# Side-chain replacements in a minibinder against a bacterial MarR-type protein

The target was a bacterial HTH marR-type domain-containing protein.

Target sequence: MSVTTGDAQVRGLDELLCFDLYAASRAVTAFYRPLLDELGLTYPQYLVLVALPAEGAVAVKQIGHDLELDHGTLTPLLRRMEQAGLLTRRRSTADERRVEVALTPEGRRLRLRFDDVQCKVGDAVGLDDAEFRALQASLVRLTRAVRRAAEPPARG

Starting binder sequence: MSPLERRIAELRRRAYNAFDLEEAADAFEELLDLLDANPSDDVAEAAGYVFDMVVQHYMMSGDKELKARARELIRRYERSEARYKREKARRAA

Backbone model:
Amino acid sequence: MSVTTGDAQVRGLDELLCFDLYAASRAVTAFYRPLLDELGLTYPQYLVLVALPAEGAVAVKQIGHDLELDHGTLTPLLRRMEQAGLLTRRRSTADERRVEVALTPEGRRLRLRFDDVQCKVGDAVGLDDAEFRALQASLVRLTRAVRRAAEPPARG
Amino acid sequence: MSPLERRIAELRRRAYNAFDLEEAADAFEELLDLLDANPSDDVAEAAGYVFDMVVQHYMMSGDKELKARARELIRRYERSEARYKREKARRAA
């Protein structure tokens, strides 16, 4: 990737990586929607269920870290999922200020359906395993690099 | 279909088809106004669905400036949901 110090020329849409990422994200998310609708899930709910372990419990803070959601955003989402019977929230026996989340039996049964969803999405993407992993690695590297570049300089 | 049911369906469709956070947020705020004025399980369920659409757009945006907007929407949602839950509890008593 080159960096231009002058502003001599604007690239078209077919040369803009940011547009490619925008279009891909929307297309993939739109493909998930009918599949998740059949399961009665929204995309954020799906991600929460993916992030939870098959057995045991994890702290709400860990879920927030994994999904890059702060506590205030995550709490209403988890509350509604608990009301729907997909997970439980309880205070840790070791630290009653820490809230932990675990799948219910219904949540576990629903998650058994996720392999089919993921296979259908994978088929639609149409990449072989090596291509898929390479794309994932590239996206992770891109995300990390851009986030680092966007960080403000350390304060003196 | 009642006028309320049509309004709910319209707001859900707008959120479902939204292209960004602000478009989803507009539908969300209208639905919260509707919940405040017409507290019912159907409106509350729709508000939860549309809230998830707002969360999805927030997750996908990554824009720090949208963080304050998302926080504002979350606070608005929590106030409306709390009011609805109190109203529902009062009716059940």
């Amino acid at each position: 990737m080159s960096v231009t110090t002058g502003d001599a020329q604007v690239r078209g849409l077919d040369e803009l990586l940011c547009f490619d990422l925008y279009a891909a994200s929307r297309a993939v998310t739109a493909f998930y929607r009918p599949l998740l609708d059949e399961l009665g899930l929204t995309y954020p709910q799906y991600l929460v269920l993916v992030a939870l372990p098959a057995e045991g419990a994890v702290a709400v803070k860990q879920i927030g870290h994994d999904l890059e959601l702060d506590h205030g955003t995550l709490t209403p989402l988890l509350r509604r999922m608990e009301q729907a019977g997909l997970l439980t929230r309880r205070r840790s026996t070791a630290d009653e200020r820490r809230v932990e989340v675990a799948l219910t039996p219904e949540g576990r049964r629903l998650r058994l359906r996720f392999d089919d969803v993921q296979c259908k999405v994978g088929d639609a993407v149409g990449l072989d395993d090596a291509e898929f992993r390479a794309l994932q690695a590239s996206l992770v590297r891109l995300t990390r690099a851009v986030r680092r570049a966007a960080e403000p300089p350390a304060r003196g | 279909m009642s006028p309320l049911e049509r309004r709910i369906a319209e707001l859900r469709r707008r959120a479902y088809n939204a292209f960004d956070l602000e478009e989803a947020a507009d539908a969300f705020e209208e639905l919260l106004d509707l919940l405040d004025a017409n507290p019912s399980d159907d409106v509350a369920e729709a508000a939860g669905y549309v809230f998830d659409m707002v969360v999805q757009h927030y997750m996908m945006s990554g824009d720090k400036e949208l963080k304050a907007r998302a926080r504002e929407l979350i606070r608005r949602y929590e106030r409306s949901e709390a009011r609805y839950k109190r109203e529902k509890a009062r009716r059940a008593a």

All structures and binding effects here are a prediction model's presumably reasonable guesses, not measurements.

## Round 1: Y49D and D52W

On binder helix 3, Y49 rested against target T42, while D52 hydrogen-bonded to target T42 and Q45 and formed a salt bridge with R80. When binding was modelled for the double replacement, the result was a large loss relative to the parent, here the starting design. The variant could not be placed reliably on the target. Tryptophan may have suited this polar site poorly, although the two replacements were not separated.

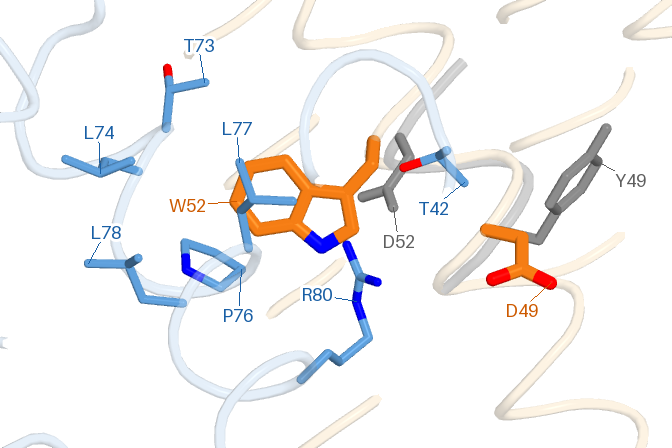
Y49D and D52W overlaid on the parent's pose near target T42, L77 and R80, with old side chains gray, new ones orange and target residues blue. Dashes in these pictures mark polar contacts in a single prediction; the description keeps to bonds found in a majority of the models.

## Round 2: D52F and M60N

Both replacements lay on binder helix 3, where D52 engaged target T42, Q45 and R80, and M60 touched target S25. This binder was expected to bind far less avidly than the parent. No dependable binding arrangement emerged. Phenylalanine cannot reproduce a carboxylate's polar bonds, and asparagine is shorter and more polar than methionine, so either could have contributed.

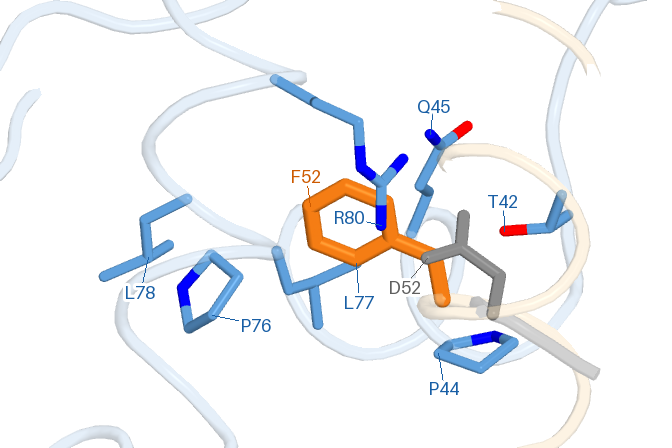
D52F overlaid on the parent's pose near target T42, Q45 and R80.

## Round 3: F51N and E81M

Binder F51, on helix 3, lay against target P76, and binder E81, on helix 4, paired with target R79. The variant's predicted affinity sank far below the parent's. Its position on the target was uncertain. Aromatic rings sit well against proline, so losing the phenylalanine was a plausible cost, but a salt bridge was removed at the same time.

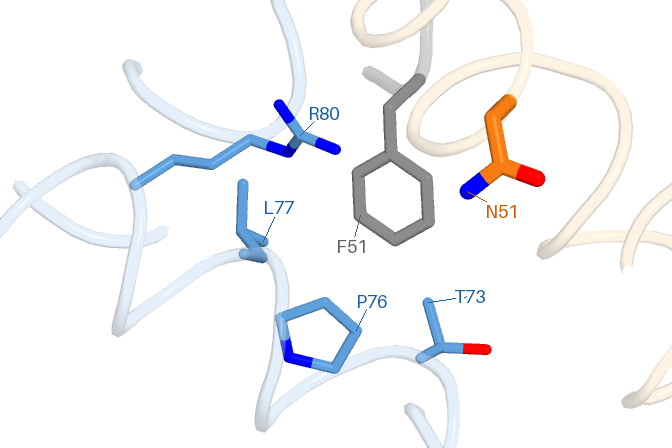
F51N beside target T73, P76, L77 and R80.

## Round 4: D52L

Leucine replaced the binder aspartate that bonded to target T42, Q45 and R80, with no accompanying change. The binding prediction returned a large loss against the parent, and no trustworthy complex. Leucine resembles aspartate in size and branching but lacks its charge and hydrogen-bond acceptors, which suggested that this site depended on polar chemistry.

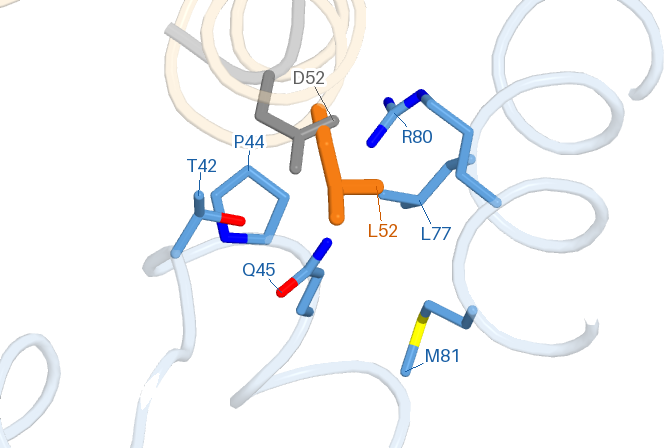
D52L overlaid on the parent's pose near target T42, Q45 and R80.

## Round 5: Y77E

Binder Y77, on helix 4, only grazed target R80. With glutamate there, the binder was predicted to bind less avidly than the parent. The model did not settle on a placement, so there was no evidence of a new salt bridge. The tyrosine's faint contact did not explain the loss.

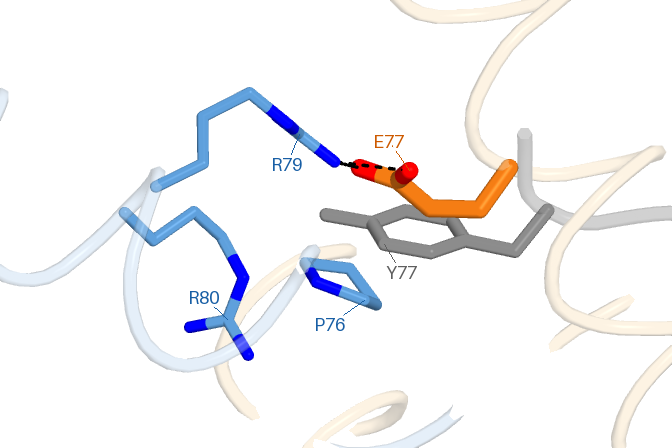
Y77E beside target P76, R79 and R80.

## Round 6: M59Y

Binder M59, on helix 3, leaned on target L69. The tyrosine variant's computed affinity stayed about level with the parent's, and the replacement was not kept.

Y59 still met target L69 and also reached E68. Elsewhere, binder F51 gained contact with target L77 and R80, and binder Y58 hydrogen-bonded to target D70, while binder I74 lost contact with target T73. These shifts may have offset one another, with tyrosine supplying enough nonpolar surface to stand in for methionine.

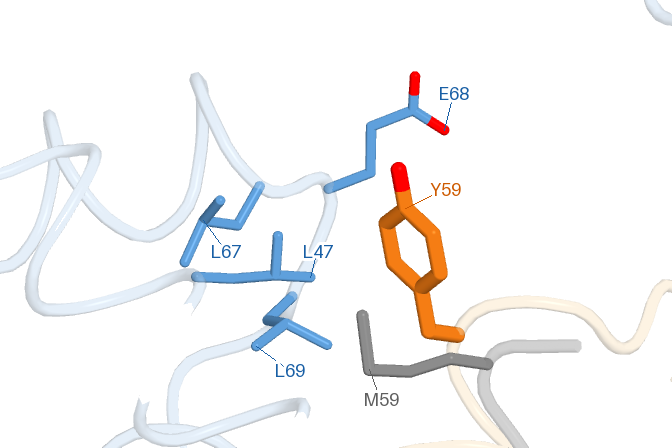
M59Y beside target L47, L67, E68 and L69.

## Round 7: N17Q

Binder N17, on helix 1, had no persistent contact with the target. Modelled binding of the glutamine variant came out near parity with the parent, which was retained. Q17 found no steady partner either, and the backbone hydrogen bond between binder A18 and target R26 disappeared without evident cost.

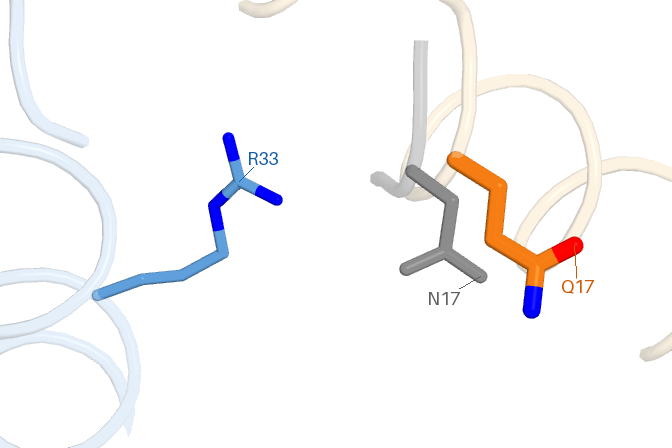
N17Q shown with target R33.

## Round 8: F19W and E78K

F19, in a binder loop, lay against target R26 and hydrogen-bonded to it through the backbone. Binder E78, on helix 4, just brushed target P76. The variant was expected to bind much less avidly than the parent, and its docking was unreliable. Tryptophan may have been too bulky, or lysine may have been repelled by nearby target R79. This round could not distinguish the two.

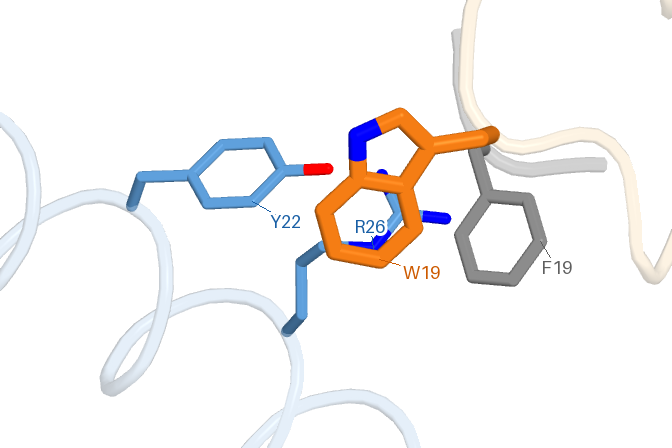
F19W overlaid on the parent's pose near target Y22 and R26.

## Round 9: E81G and K85Q

Two residues on binder helix 4 faced target R79: E81 formed a salt bridge with it, and K85 held a like charge nearby. With both replaced, predicted affinity remained roughly level with the parent's, and neither change was kept. Neither G81 nor Q85 contacted the target steadily. Removing an attraction and a repulsion together may have balanced out, or both may have mattered little.

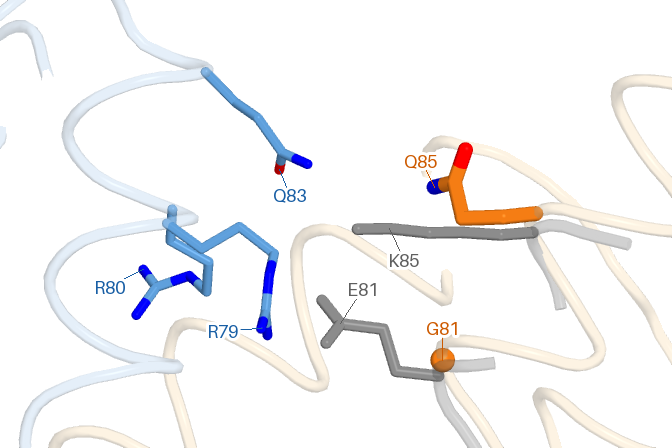
E81G and K85Q shown with target R79, R80 and Q83.

## Round 10: I74T

Binder I74, on helix 4, sat against target T73. Binding was computed for the threonine variant, and the result was a large loss relative to the parent. No convincing complex formed. Threonine keeps isoleucine's branching but is smaller and more polar, so nonpolar bulk seemed important here, whether for meeting the target or for supporting the binder's own helices.

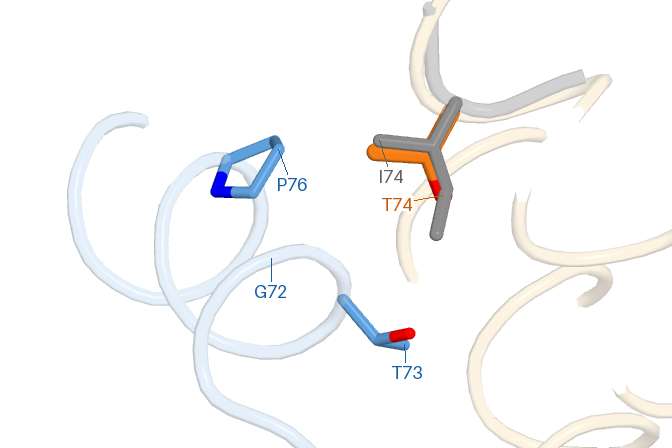
I74T overlaid on the parent's pose near target G72, T73 and P76.

## Round 11: F19R

Arginine replaced the binder's loop phenylalanine, which touched target R26 and made a backbone hydrogen bond to it. This binder was predicted to bind more avidly than the parent, and it became the new parent.

R19 kept the backbone bond but gave up the packing against target R26, and binder A18 lost its own backbone bond to that residue. These contacts did not account for the gain. One possibility was that a polar side chain suited the loop better than an aromatic ring.

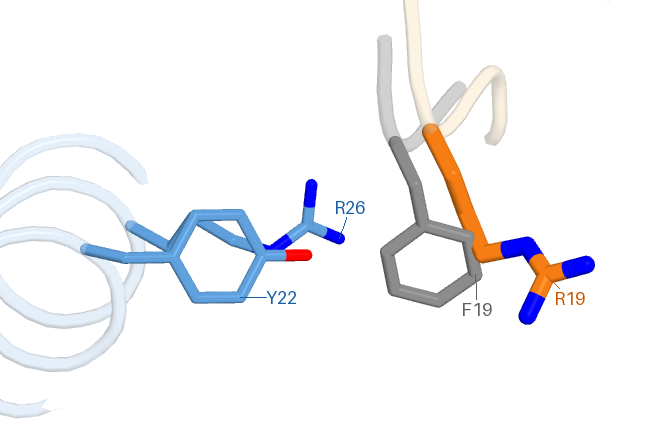
F19R beside target Y22 and R26.

## Round 12: D52E

This replacement added one methylene group to binder D52, the partner of target T42, Q45 and R80. Predicted affinity rose far above the parent's, and D52E was carried forward with F19R.

E52 preserved the hydrogen bonds and salt bridge, and its packing extended beyond target T42 to Q45, L77 and R80. Binder F51 also gained contact with target L77 and R80, and binder Y58 hydrogen-bonded to target D70. Binder M59 drew away from target P44, as did binder Y77 from target P76 and R80. Unlike leucine, phenylalanine or tryptophan, glutamate retained the carboxylate, and its extra length probably filled the site better than aspartate.

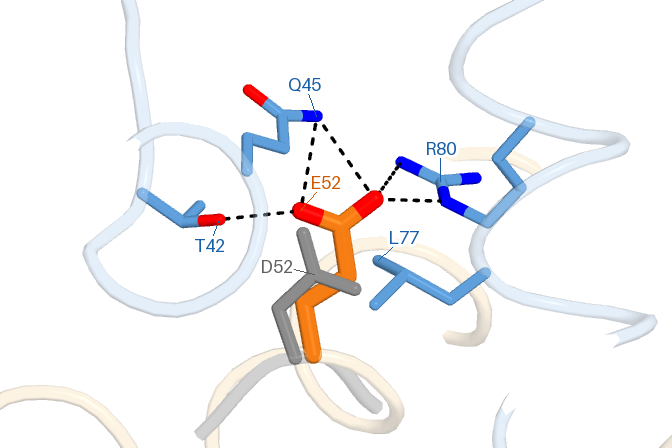
D52E among target T42, Q45, L77 and R80.

## Round 13: E52D and E78A

In the new parent, binder E52 fitted among target T42, Q45, L77 and R80, while binder E78 touched target P76 and formed a salt bridge with R79. Modelling the double replacement gave a large loss in binding relative to that parent.

D52 kept the polar bonds, but its packing shrank to target T42, and the contacts just gained by binder F51 and Y58 vanished. A78 had no stable partner, although binder Y77 regained target P76. Given round 12, the shorter acid probably explained much of the loss, while the share due to E78A remained unknown.

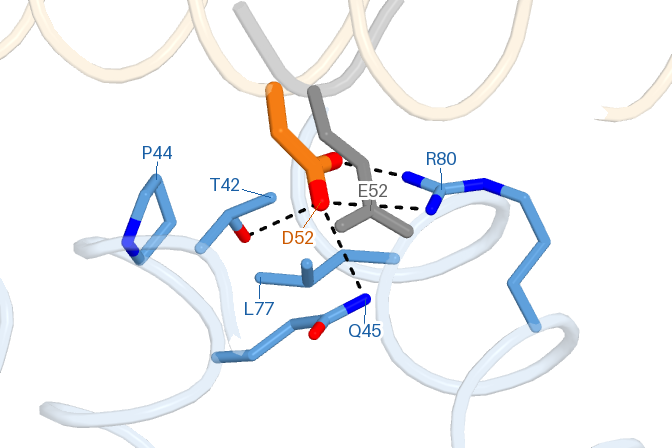
E52D among target T42, Q45, L77 and R80.

## Round 14: M59S

Binder M59 now nestled against target L47 and L69. With serine in its place, the binder was expected to bind far less avidly than the parent. Its placement became uncertain. Since tyrosine had been tolerated in the starting design, these leucines probably needed a large side chain with nonpolar surface, which serine could not provide.

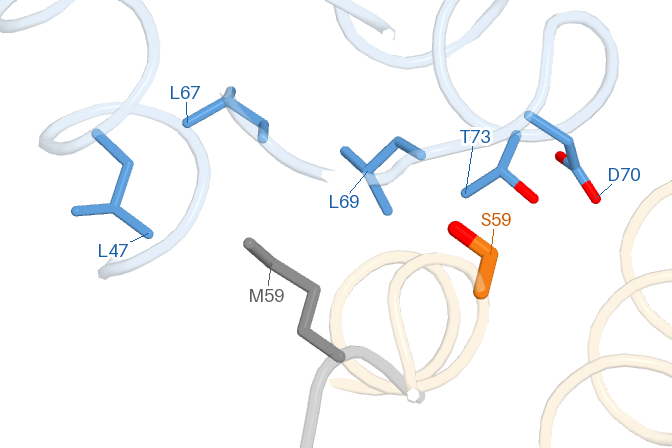
M59S overlaid on the parent's pose near target L47, L67 and L69.

## Round 15: N38V and E81Y

N38, in a binder loop, made no lasting target contact, and binder E81 by now only skimmed target R79. The variant's computed affinity climbed above the parent's, and both replacements were carried forward.

Y81 lay against target R79 and hydrogen-bonded to Q83, while V38 still had no steady partner. Binder Y49 lost contact with target T42, and binder Y58 lost its bond to target D70. A tyrosine ring can rest along an arginine while its hydroxyl reaches an amide, a plausible source of the gain, but neither replacement was tried alone.

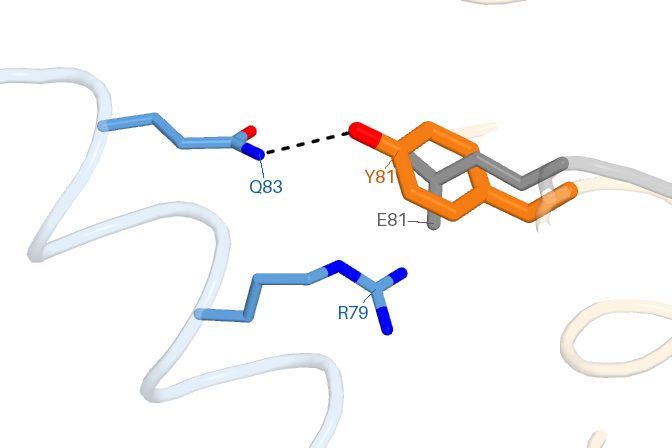
E81Y beside target R79 and Q83.

## Round 16: I74R

Binder I74 still rested on target T73. When binding was predicted with arginine there, the result was a large loss against the parent. The variant had no reliable position on the target. As with threonine, a polar residue had displaced a nonpolar one, and the long, charged side chain may also have crowded the site.

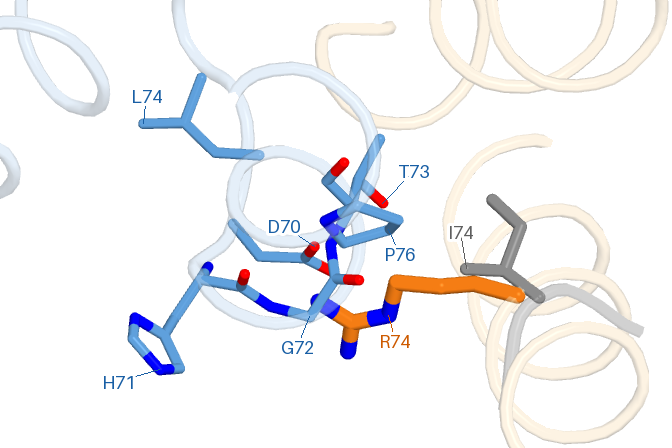
I74R overlaid on the parent's pose near target G72, T73 and P76.

## The resulting design

The best design came from round 15 and carried F19R, N38V, D52E and E81Y. Its predicted binding was far better than that of the starting binder, and its interface was modelled with confidence.

Final binder sequence: MSPLERRIAELRRRAYNARDLEEAADAFEELLDLLDAVPSDDVAEAAGYVFEMVVQHYMMSGDKELKARARELIRRYERSYARYKREKARRAA

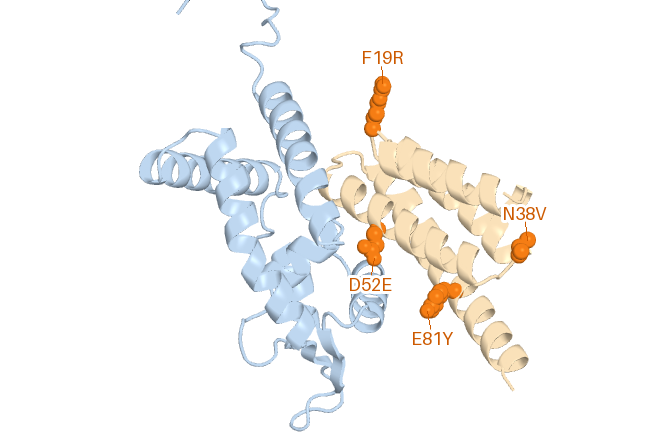
The whole final complex, with the target pale blue, the binder pale orange and side chains that differ from the start as orange spheres.

## What the predictions favored

The predictions favored an interface carried by binder helices 3 and 4, with an acid at position 52 facing target T42, Q45 and R80. Glutamate did best there, apparently by combining polar bonds with closer packing.

Around that acid, the preferred side chains were large and mostly nonpolar: methionine at binder position 59 for target L47 and L69, with tyrosine tolerated, and isoleucine at 74 for target T73. Binder F51 covered target P76, L77 and R80, though it was never replaced alone. Binder V55 and Q56 both met target P44 but were not varied.

Toward the edge, the best design offered E78 to target P76 and R79, and Y81 to target R79 and Q83, both supported only by paired replacements. Arginine was favored over phenylalanine at binder position 19, for reasons the contacts left open.

The binder changes to avoid, according to the predictions, were a hydrophobic residue at 52, a small polar one at 59, threonine or arginine at 74, and glutamate at 77. As Y77E showed, placing an acid near a target arginine was not enough to improve predicted binding.